Mutating a minibinder against adenosylmethionine decarboxylase

The target is adenosylmethionine decarboxylase from Flavobacteriaceae, an enzyme of polyamine synthesis.

Target sequence, possibly one domain of the protein: MHIGIHATWDAYNCNAHAISFVDKVEGVLHVITDTLDLKEVNGSFKQFEPVGVTGVILLEESHISIHTWPEHNYAAIDVFSCKAFDADLVTEIIKKELLSNQVKTTILNRGSLEMVKNVQKVLR

Starting binder, 65 residues: GELPRAITEEEFEDFLAGLERAWEEVRRERPRFGEDETLEELRERYMAAYRRSKAKLDAERAARQ

Here is the predicted structure of the unmutated complex.
């Protein structure tokens, strides 16, 4: 059992216009959070020149982040959450919103409960 | 992300040709998604961003001399 889940999406062959500017990219992240019914606490976005975006939205029990390279038609999206979420649904949203035909989805379990409990007994 | 070197205007124009096709695809596939810009406005937005990026890199290069 684990404390959280960290999912990543590597989106290839993205539409370059969809991932070039903050206003479009922030819109995509909001489609994801609205669809998953996740509550935004705060967000921060950086516009790179001439194109490209780094962004993060802090959610009540998670975050979502994105990094885009329009010159490579590529975006990296990640979510770390203490609660379960539908990662396959996010994959399909990314394909649709970024017009990507190839998304590699990776899921990592974070914070082994066995290790959390046992390390405190051994390491002093 | 960031372009690591100053890109010539010609190199950026090649990128812009791809962006026109990308913009048309968004309009066709996502007609309700927040796309208010004309193609001309879009090209100027990208070119303005390119000019700012180049000016910043030129200034940084000059400052190191």
């Amino acid at each position: 059992m684990h404390i959280g889940i960290h999912a990543t999406w590597d989106a290839y062959n993205c539409n370059a216009h969809a991932i070039s500017f903050v206003d479009k990219v922030e819109g995509v992240l909001h489609v994801i959070t609205d669809t998953l019914d996740l509550k935004e606490v705060n967000g921060s976005f950086k516009q790179f020149e001439p194109v490209g975006v780094t962004g993060v939205i802090l959610l009540e029990e998670s975050h979502i982040s994105i990094h885009t390279w329009p010159e490579h038609n590529y975006a990296a999206i990640d979510v770390f959450s203490c609660k379960a979420f539908d990662a396959d649904l996010v994959t399909e949203i990314i394909k649709k919103e970024l017009l990507s035909n190839q998304v590699k989805t990776t899921i990592l379990n974070r914070g082994s409960l066995e290790m959390v409990k046992n390390v405190q007994k051994v390491l002093r | 992300g960031e372009l690591p070197r100053a890109i010539t205007e010609e190199e950026f124009e090649d990128f812009l040709a791809g962006l026109e096709r990308a913009w048309e695809e968004v309009r066709r596939e996502r007609p309700r998604f927040g796309e208010d810009e004309t193609l001309e406005e879009l090209r100027e937005r990208y070119m303005a961003a390119y000019r700012r990026s180049k000016a910043k890199l030129d200034a940084e290069r000059a400052a190191r001399q």

The target's site includes a mostly helical stretch from Asn15 to Lys24, loops bearing Glu49, Pro50, Val51, Pro70 and Glu71, and a patch around Lys96 and Leu99. The binder meets it with two helices and the loop between them.

All structures and binding changes here are computational predictions, not experimental observations. Each trial mutates the template, meaning the best design so far, and is compared with it.

1. E29R+Y46F scores below the template. Binder Glu29 originally rests on target Leu99, while binder Tyr46 hydrogen-bonds to target His17 and Ser20 and lies against Ser20, Phe21 and Val51. Phenylalanine lacks the hydroxyl for those bonds, but the variant cannot be placed reliably on the target, and either mutation could be responsible.

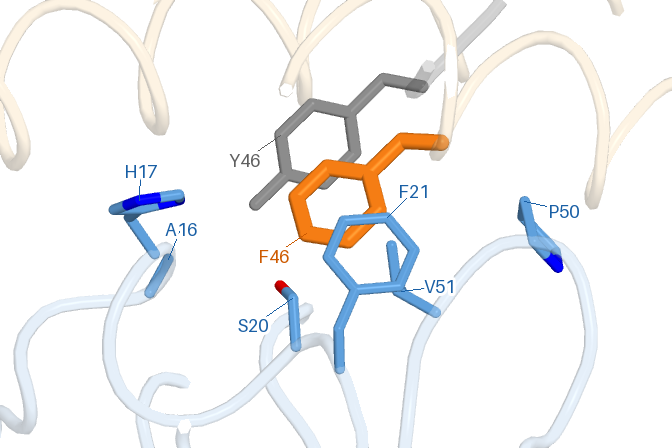
Y46F overlaid on the earlier pose near target His17, Ser20, Phe21 and Val51, with the old side chain gray, the new one orange and target residues blue. Only one of the repeated predictions is pictured each time, with dashes for its possible hydrogen bonds; the description keeps to bonds found in a majority of the models.

2. F15R+A49M is predicted to impair binding. In the template, binder Phe15 sits against target Val51 and Pro70, and binder Ala49 against target Pro50. A charge on that nonpolar surface or extra bulk beside the proline could each be costly, though the variant's position is too uncertain to tell.

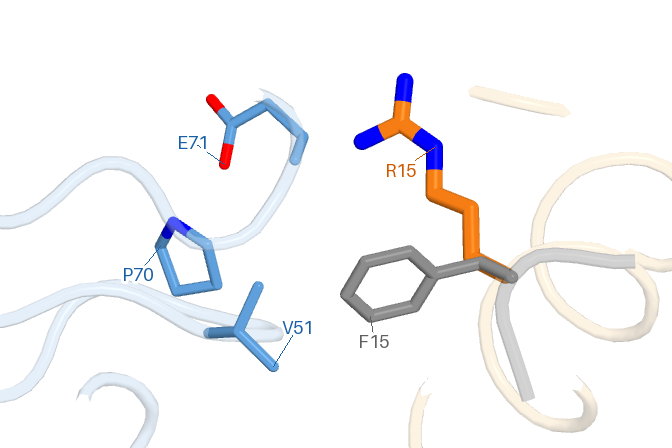
F15R beside target Val51, Pro70 and Glu71.

3. With E2V+Y46T, predicted binding is essentially unchanged, and the template stays. Binder position 2 has no stable contact before or after. Thr46 loses the tyrosine's hydrogen bonds and only grazes target Phe21 and Pro50. Elsewhere, binder Leu19 gains packing on target His17 and binder Leu42 on target Phe21, while binder Ser53 leaves target Pro50. The new packing may offset the missing ring.

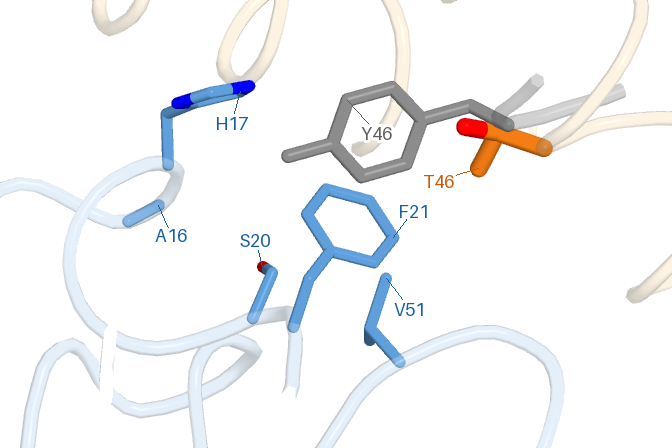
Y46T with target Ala16, His17, Ser20, Phe21 and Val51.

4. A49D reduces predicted binding. The binder's alanine, in helix 2, fits against target Pro50, whereas the aspartate variant has no dependable binding pose. A carboxylate here would probably be partly shielded from water and repelled by nearby target Glu49.

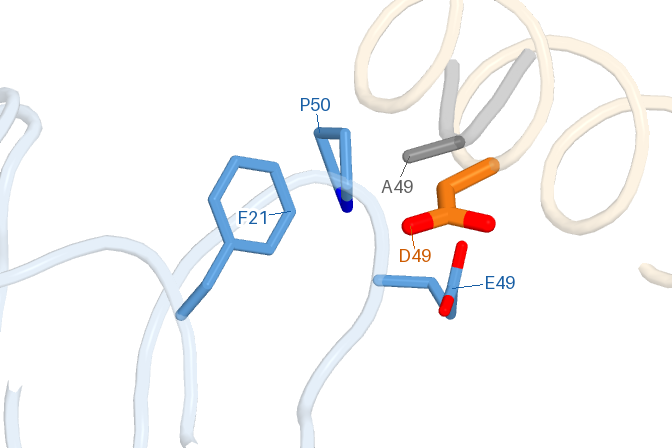
A49D overlaid on the earlier pose, with target Phe21, Glu49 and Pro50.

5. W23Q scores below the template. Binder Trp23, in helix 1, only brushes target His17, yet with glutamine the binder's placement becomes uncertain. So light a contact does not explain the loss; the large ring may help support the binder's own fold.

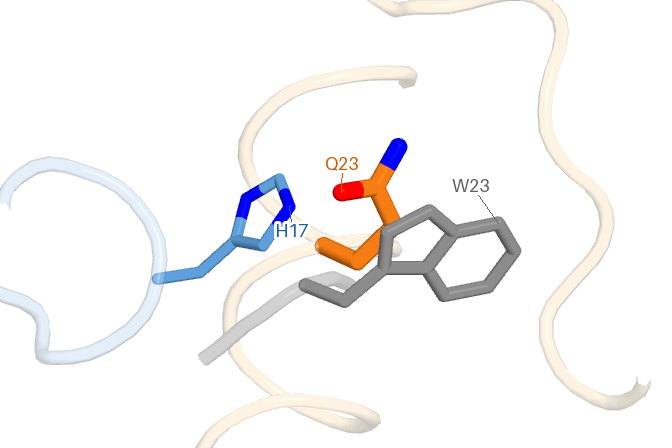
W23Q beside target His17.

6. A22D is predicted to improve binding and enters the template. Binder Ala22, in helix 1, has a backbone hydrogen bond to target Asn15, which Asp22 merely skims. The binder gains packing of Leu19 on target His17 and Phe33 on target Leu99, plus a hydrogen bond from Arg30 to the backbone of target Lys96. Binder Glu25 lets go of target Asn15 and Leu99, and binder Val26 of target His17. The benefit seems to come from this resettling more than from any bond made by the aspartate.

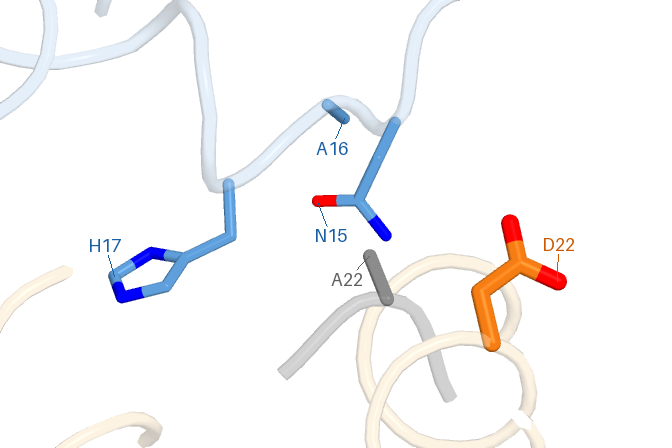
A22D with target Asn15, Ala16 and His17.

7. G1H+R45Y scores far below the template. Beforehand, binder Gly1 shares a backbone hydrogen bond with target Thr68, and binder Arg45 lies on target Phe21 while forming a salt bridge with Asp23. Tyrosine cannot replace that charge pairing, a plausible cause, but no trustworthy pose emerges and the two mutations are not tested separately.

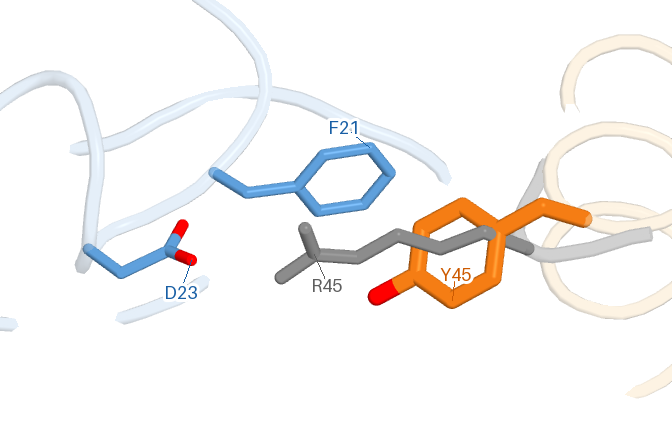
R45Y beside target Phe21 and Asp23.

8. Predicted binding is greatly reduced by F15Y+R52H. Binder Phe15 now nestles among target Ala16, Val51, Pro70 and Glu71, and binder Arg52 forms a salt bridge with target Glu49. The variant has no well-defined pose. Tyrosine brings a hydroxyl to a largely nonpolar patch, and the shorter, mostly neutral histidine is unlikely to keep the bridge.

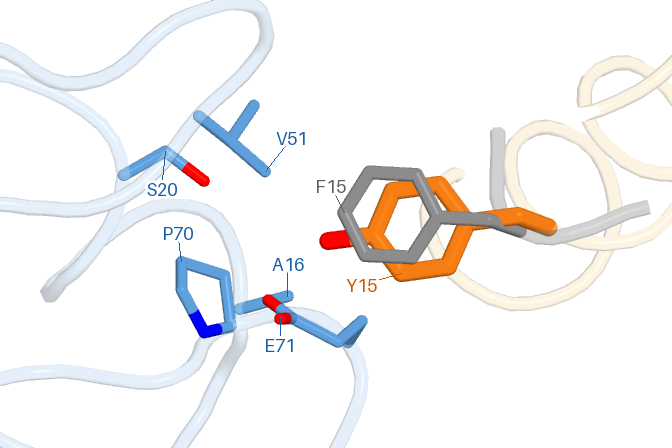
F15Y overlaid on the earlier pose, with target Ala16, Val51, Pro70 and Glu71.

9. I7M+F15Y is predicted to impair binding severely. Binder Ile7, in the opening loop, has no lasting target contact, and again the variant cannot be placed with confidence. Suspicion falls on the shared F15Y, although it is never tested alone. Together with the arginine variant, this suggests that the patch around target Val51 and Pro70 prefers a wholly nonpolar side chain.

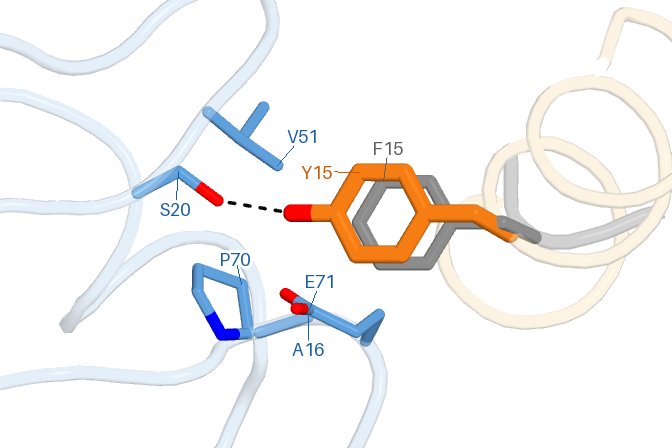
F15Y among target Ala16, Ser20, Val51, Pro70 and Glu71.

10. Y46F+A62L scores far below the template. Binder Phe46 keeps the tyrosine's packing on target His17, Ser20, Phe21 and Val51 but loses the hydrogen bonds to His17 and Ser20. Binder position 62 has no steady contact either way. The ring may now cover polar groups without offering them a partner, though an indirect effect of A62L remains possible.

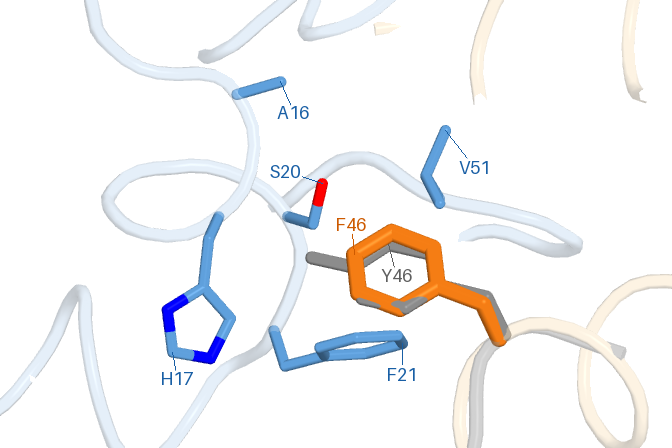
Y46F with target Ala16, His17, Ser20, Phe21 and Val51.

11. F12L sharply reduces predicted binding. Binder Phe12, in helix 1, lies against target Pro50, and leucine does not maintain that contact. Aromatic faces stack well on proline rings, so hydrophobicity alone is apparently not enough here.

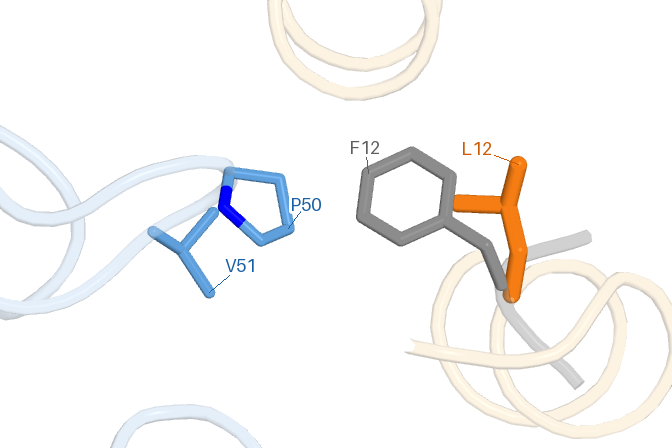
F12L beside target Pro50 and Val51.

12. L19V scores above the template and is carried forward with A22D. Binder Leu19 presses on target Ala16 and His17, which the shorter valine only just reaches, and binder Ala49 loses a contact with target Phe21. These lighter contacts do not explain the gain, though less bulk might ease the fit of helix 1.

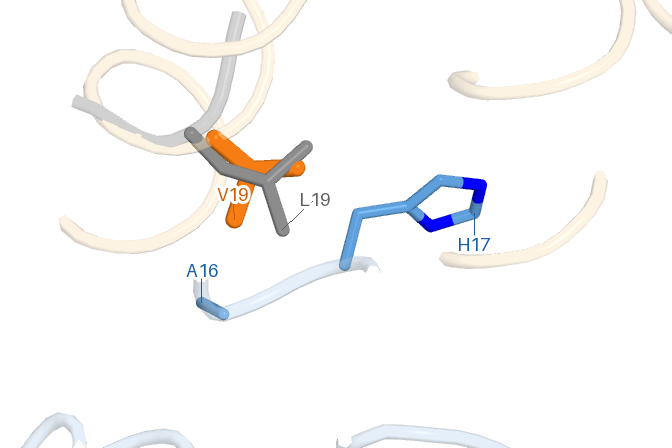
L19V beside target Ala16 and His17.

13. A49E is predicted to impair binding. The binder's new glutamate still touches target Pro50, as alanine does, but sits close to the target's own Glu49, whose salt bridge with binder Arg52 disappears. Repulsion between like charges would account for both this result and that of A49D.

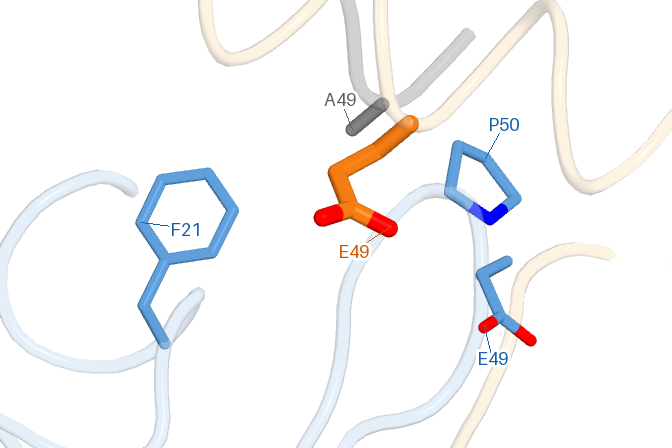
A49E with target Phe21, Glu49 and Pro50.

14. L3P leaves predicted binding about the same and is not kept. Binder Leu3 touches target Pro50 and Glu71, whereas proline makes no consistent contact. This packing from the opening loop seems to contribute little.

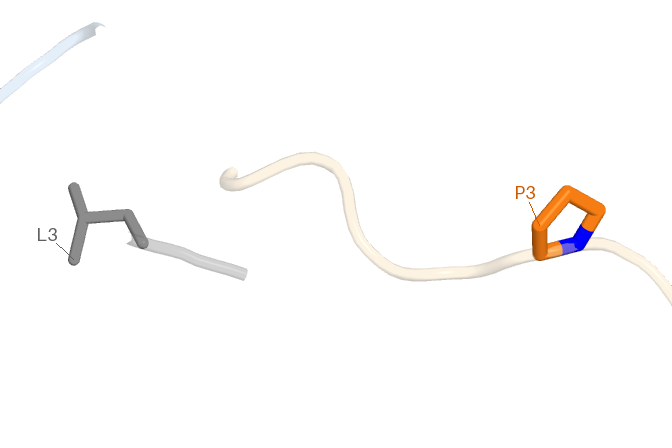
L3P with the old binder overlaid on the new pose and no target residue near enough to draw.

15. With Y46T, predicted binding is greatly reduced. Threonine is too short to reproduce binder Tyr46's hydrogen bonds and packing around target His17 and Ser20, and no reliable pose results. The same mutation is tolerated in trial 3, alongside E2V and on the starting design. There binder Leu19 gains a contact that the present Val19 may be unable to supply, so the cost of a mutation can depend on its surroundings.

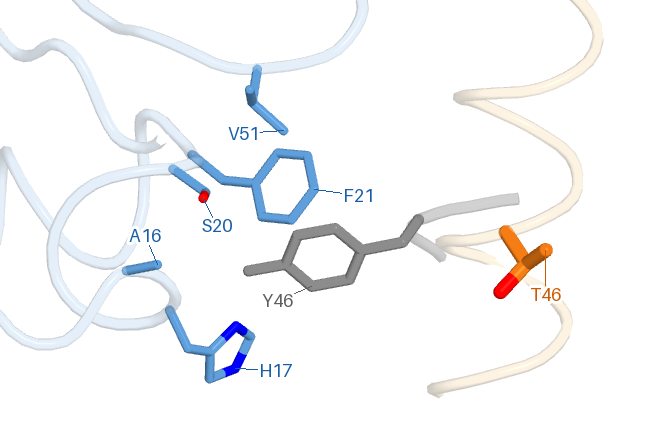
Y46T overlaid on the earlier pose, with target His17, Ser20, Phe21 and Val51.

16. V26A+S53K improves predicted binding, and both mutations join the template. Binder Val26 rests on target Leu99, while Ala26 only brushes Leu99 and Asn15. Binder Lys53, like the serine before it, lies against target Glu49 and Pro50. Its positive charge may suit the glutamate, but no new salt bridge appears, and the gain cannot be assigned to either mutation alone.

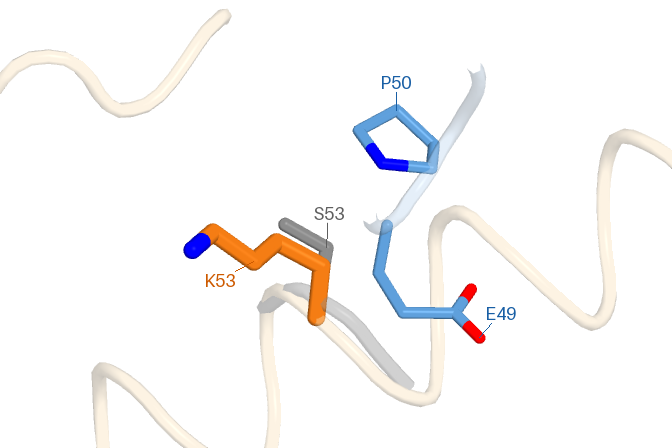
S53K beside target Glu49 and Pro50.

17. R30H scores about level with the template, which keeps its arginine. In the binder's connecting loop, histidine preserves the packing on target Leu99 but drops the hydrogen bond to the backbone of target Lys96. That bond appears dispensable.

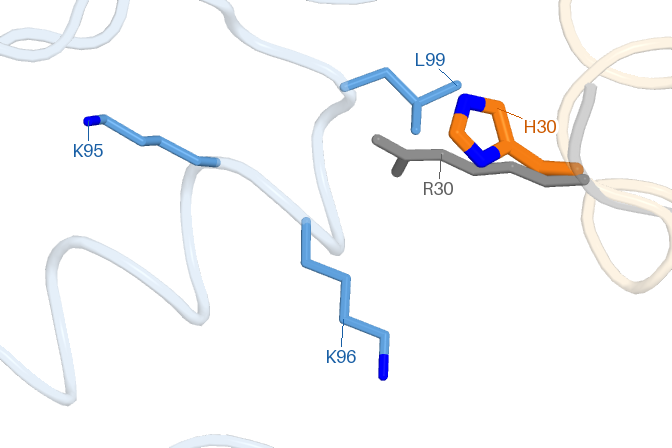
R30H with target Lys95, Lys96 and Leu99.

18. Predicted binding is practically unchanged by D36E, which is not adopted. Either acid at this binder loop position forms a salt bridge with target Lys24, although with glutamate, binder Glu37 loses its own bridge to that lysine. One acidic partner may be enough.

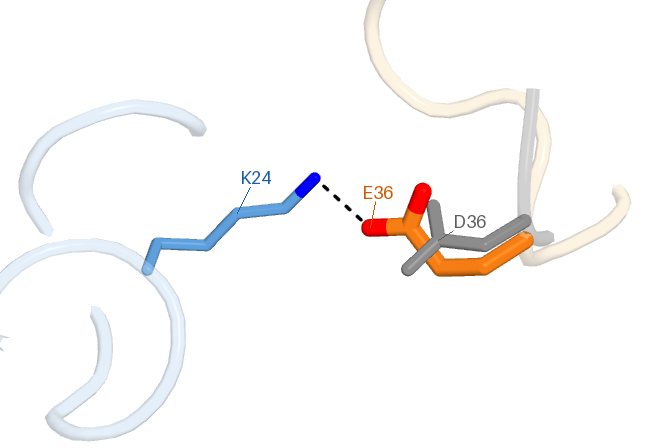
D36E beside target Lys24.

The best design overall carries L19V+A22D+V26A+S53K. It scores far above the starting design, and its interface is predicted with confidence.

Final sequence: GELPRAITEEEFEDFLAGVERDWEEARRERPRFGEDETLEELRERYMAAYRRKKAKLDAERAARQ

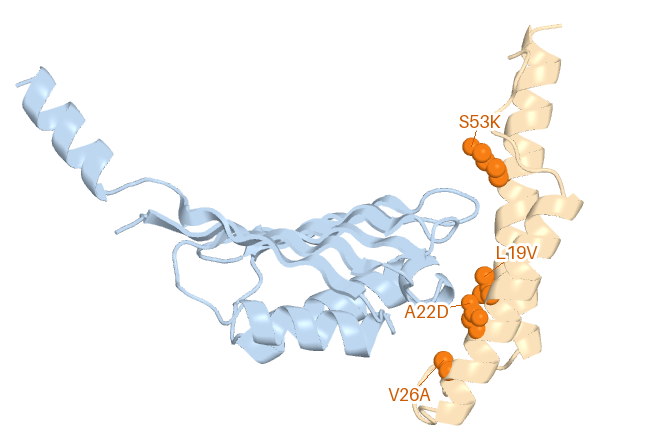
The whole final complex, with the target pale blue, the binder pale orange and side chains that differ from the start shown as orange spheres.

Against this target, the predictions favor an interface carried by three aromatic binder residues: Phe12 on target Pro50, Phe15 in the patch around target Val51 and Pro70, and Tyr46, which combines ring packing with hydrogen bonds to target His17 and Ser20. Complementary charges surround them, with binder Arg45 facing target Asp23, binder Arg52 facing target Glu49, and an acidic binder loop residue facing target Lys24. The evidence for Phe15 and both arginines comes only from paired mutations.

On the binder, the predictions also favor keeping Trp23 and a small, uncharged Ala49, along with valine at 19, aspartate at 22, and Ala26 together with Lys53. Positions 3, 30 and 36 tolerate the changes tried. The changes to avoid are an acid at binder position 49, a polar group at 15, and loss of the ring at 12 or 23 or of the tyrosine at 46.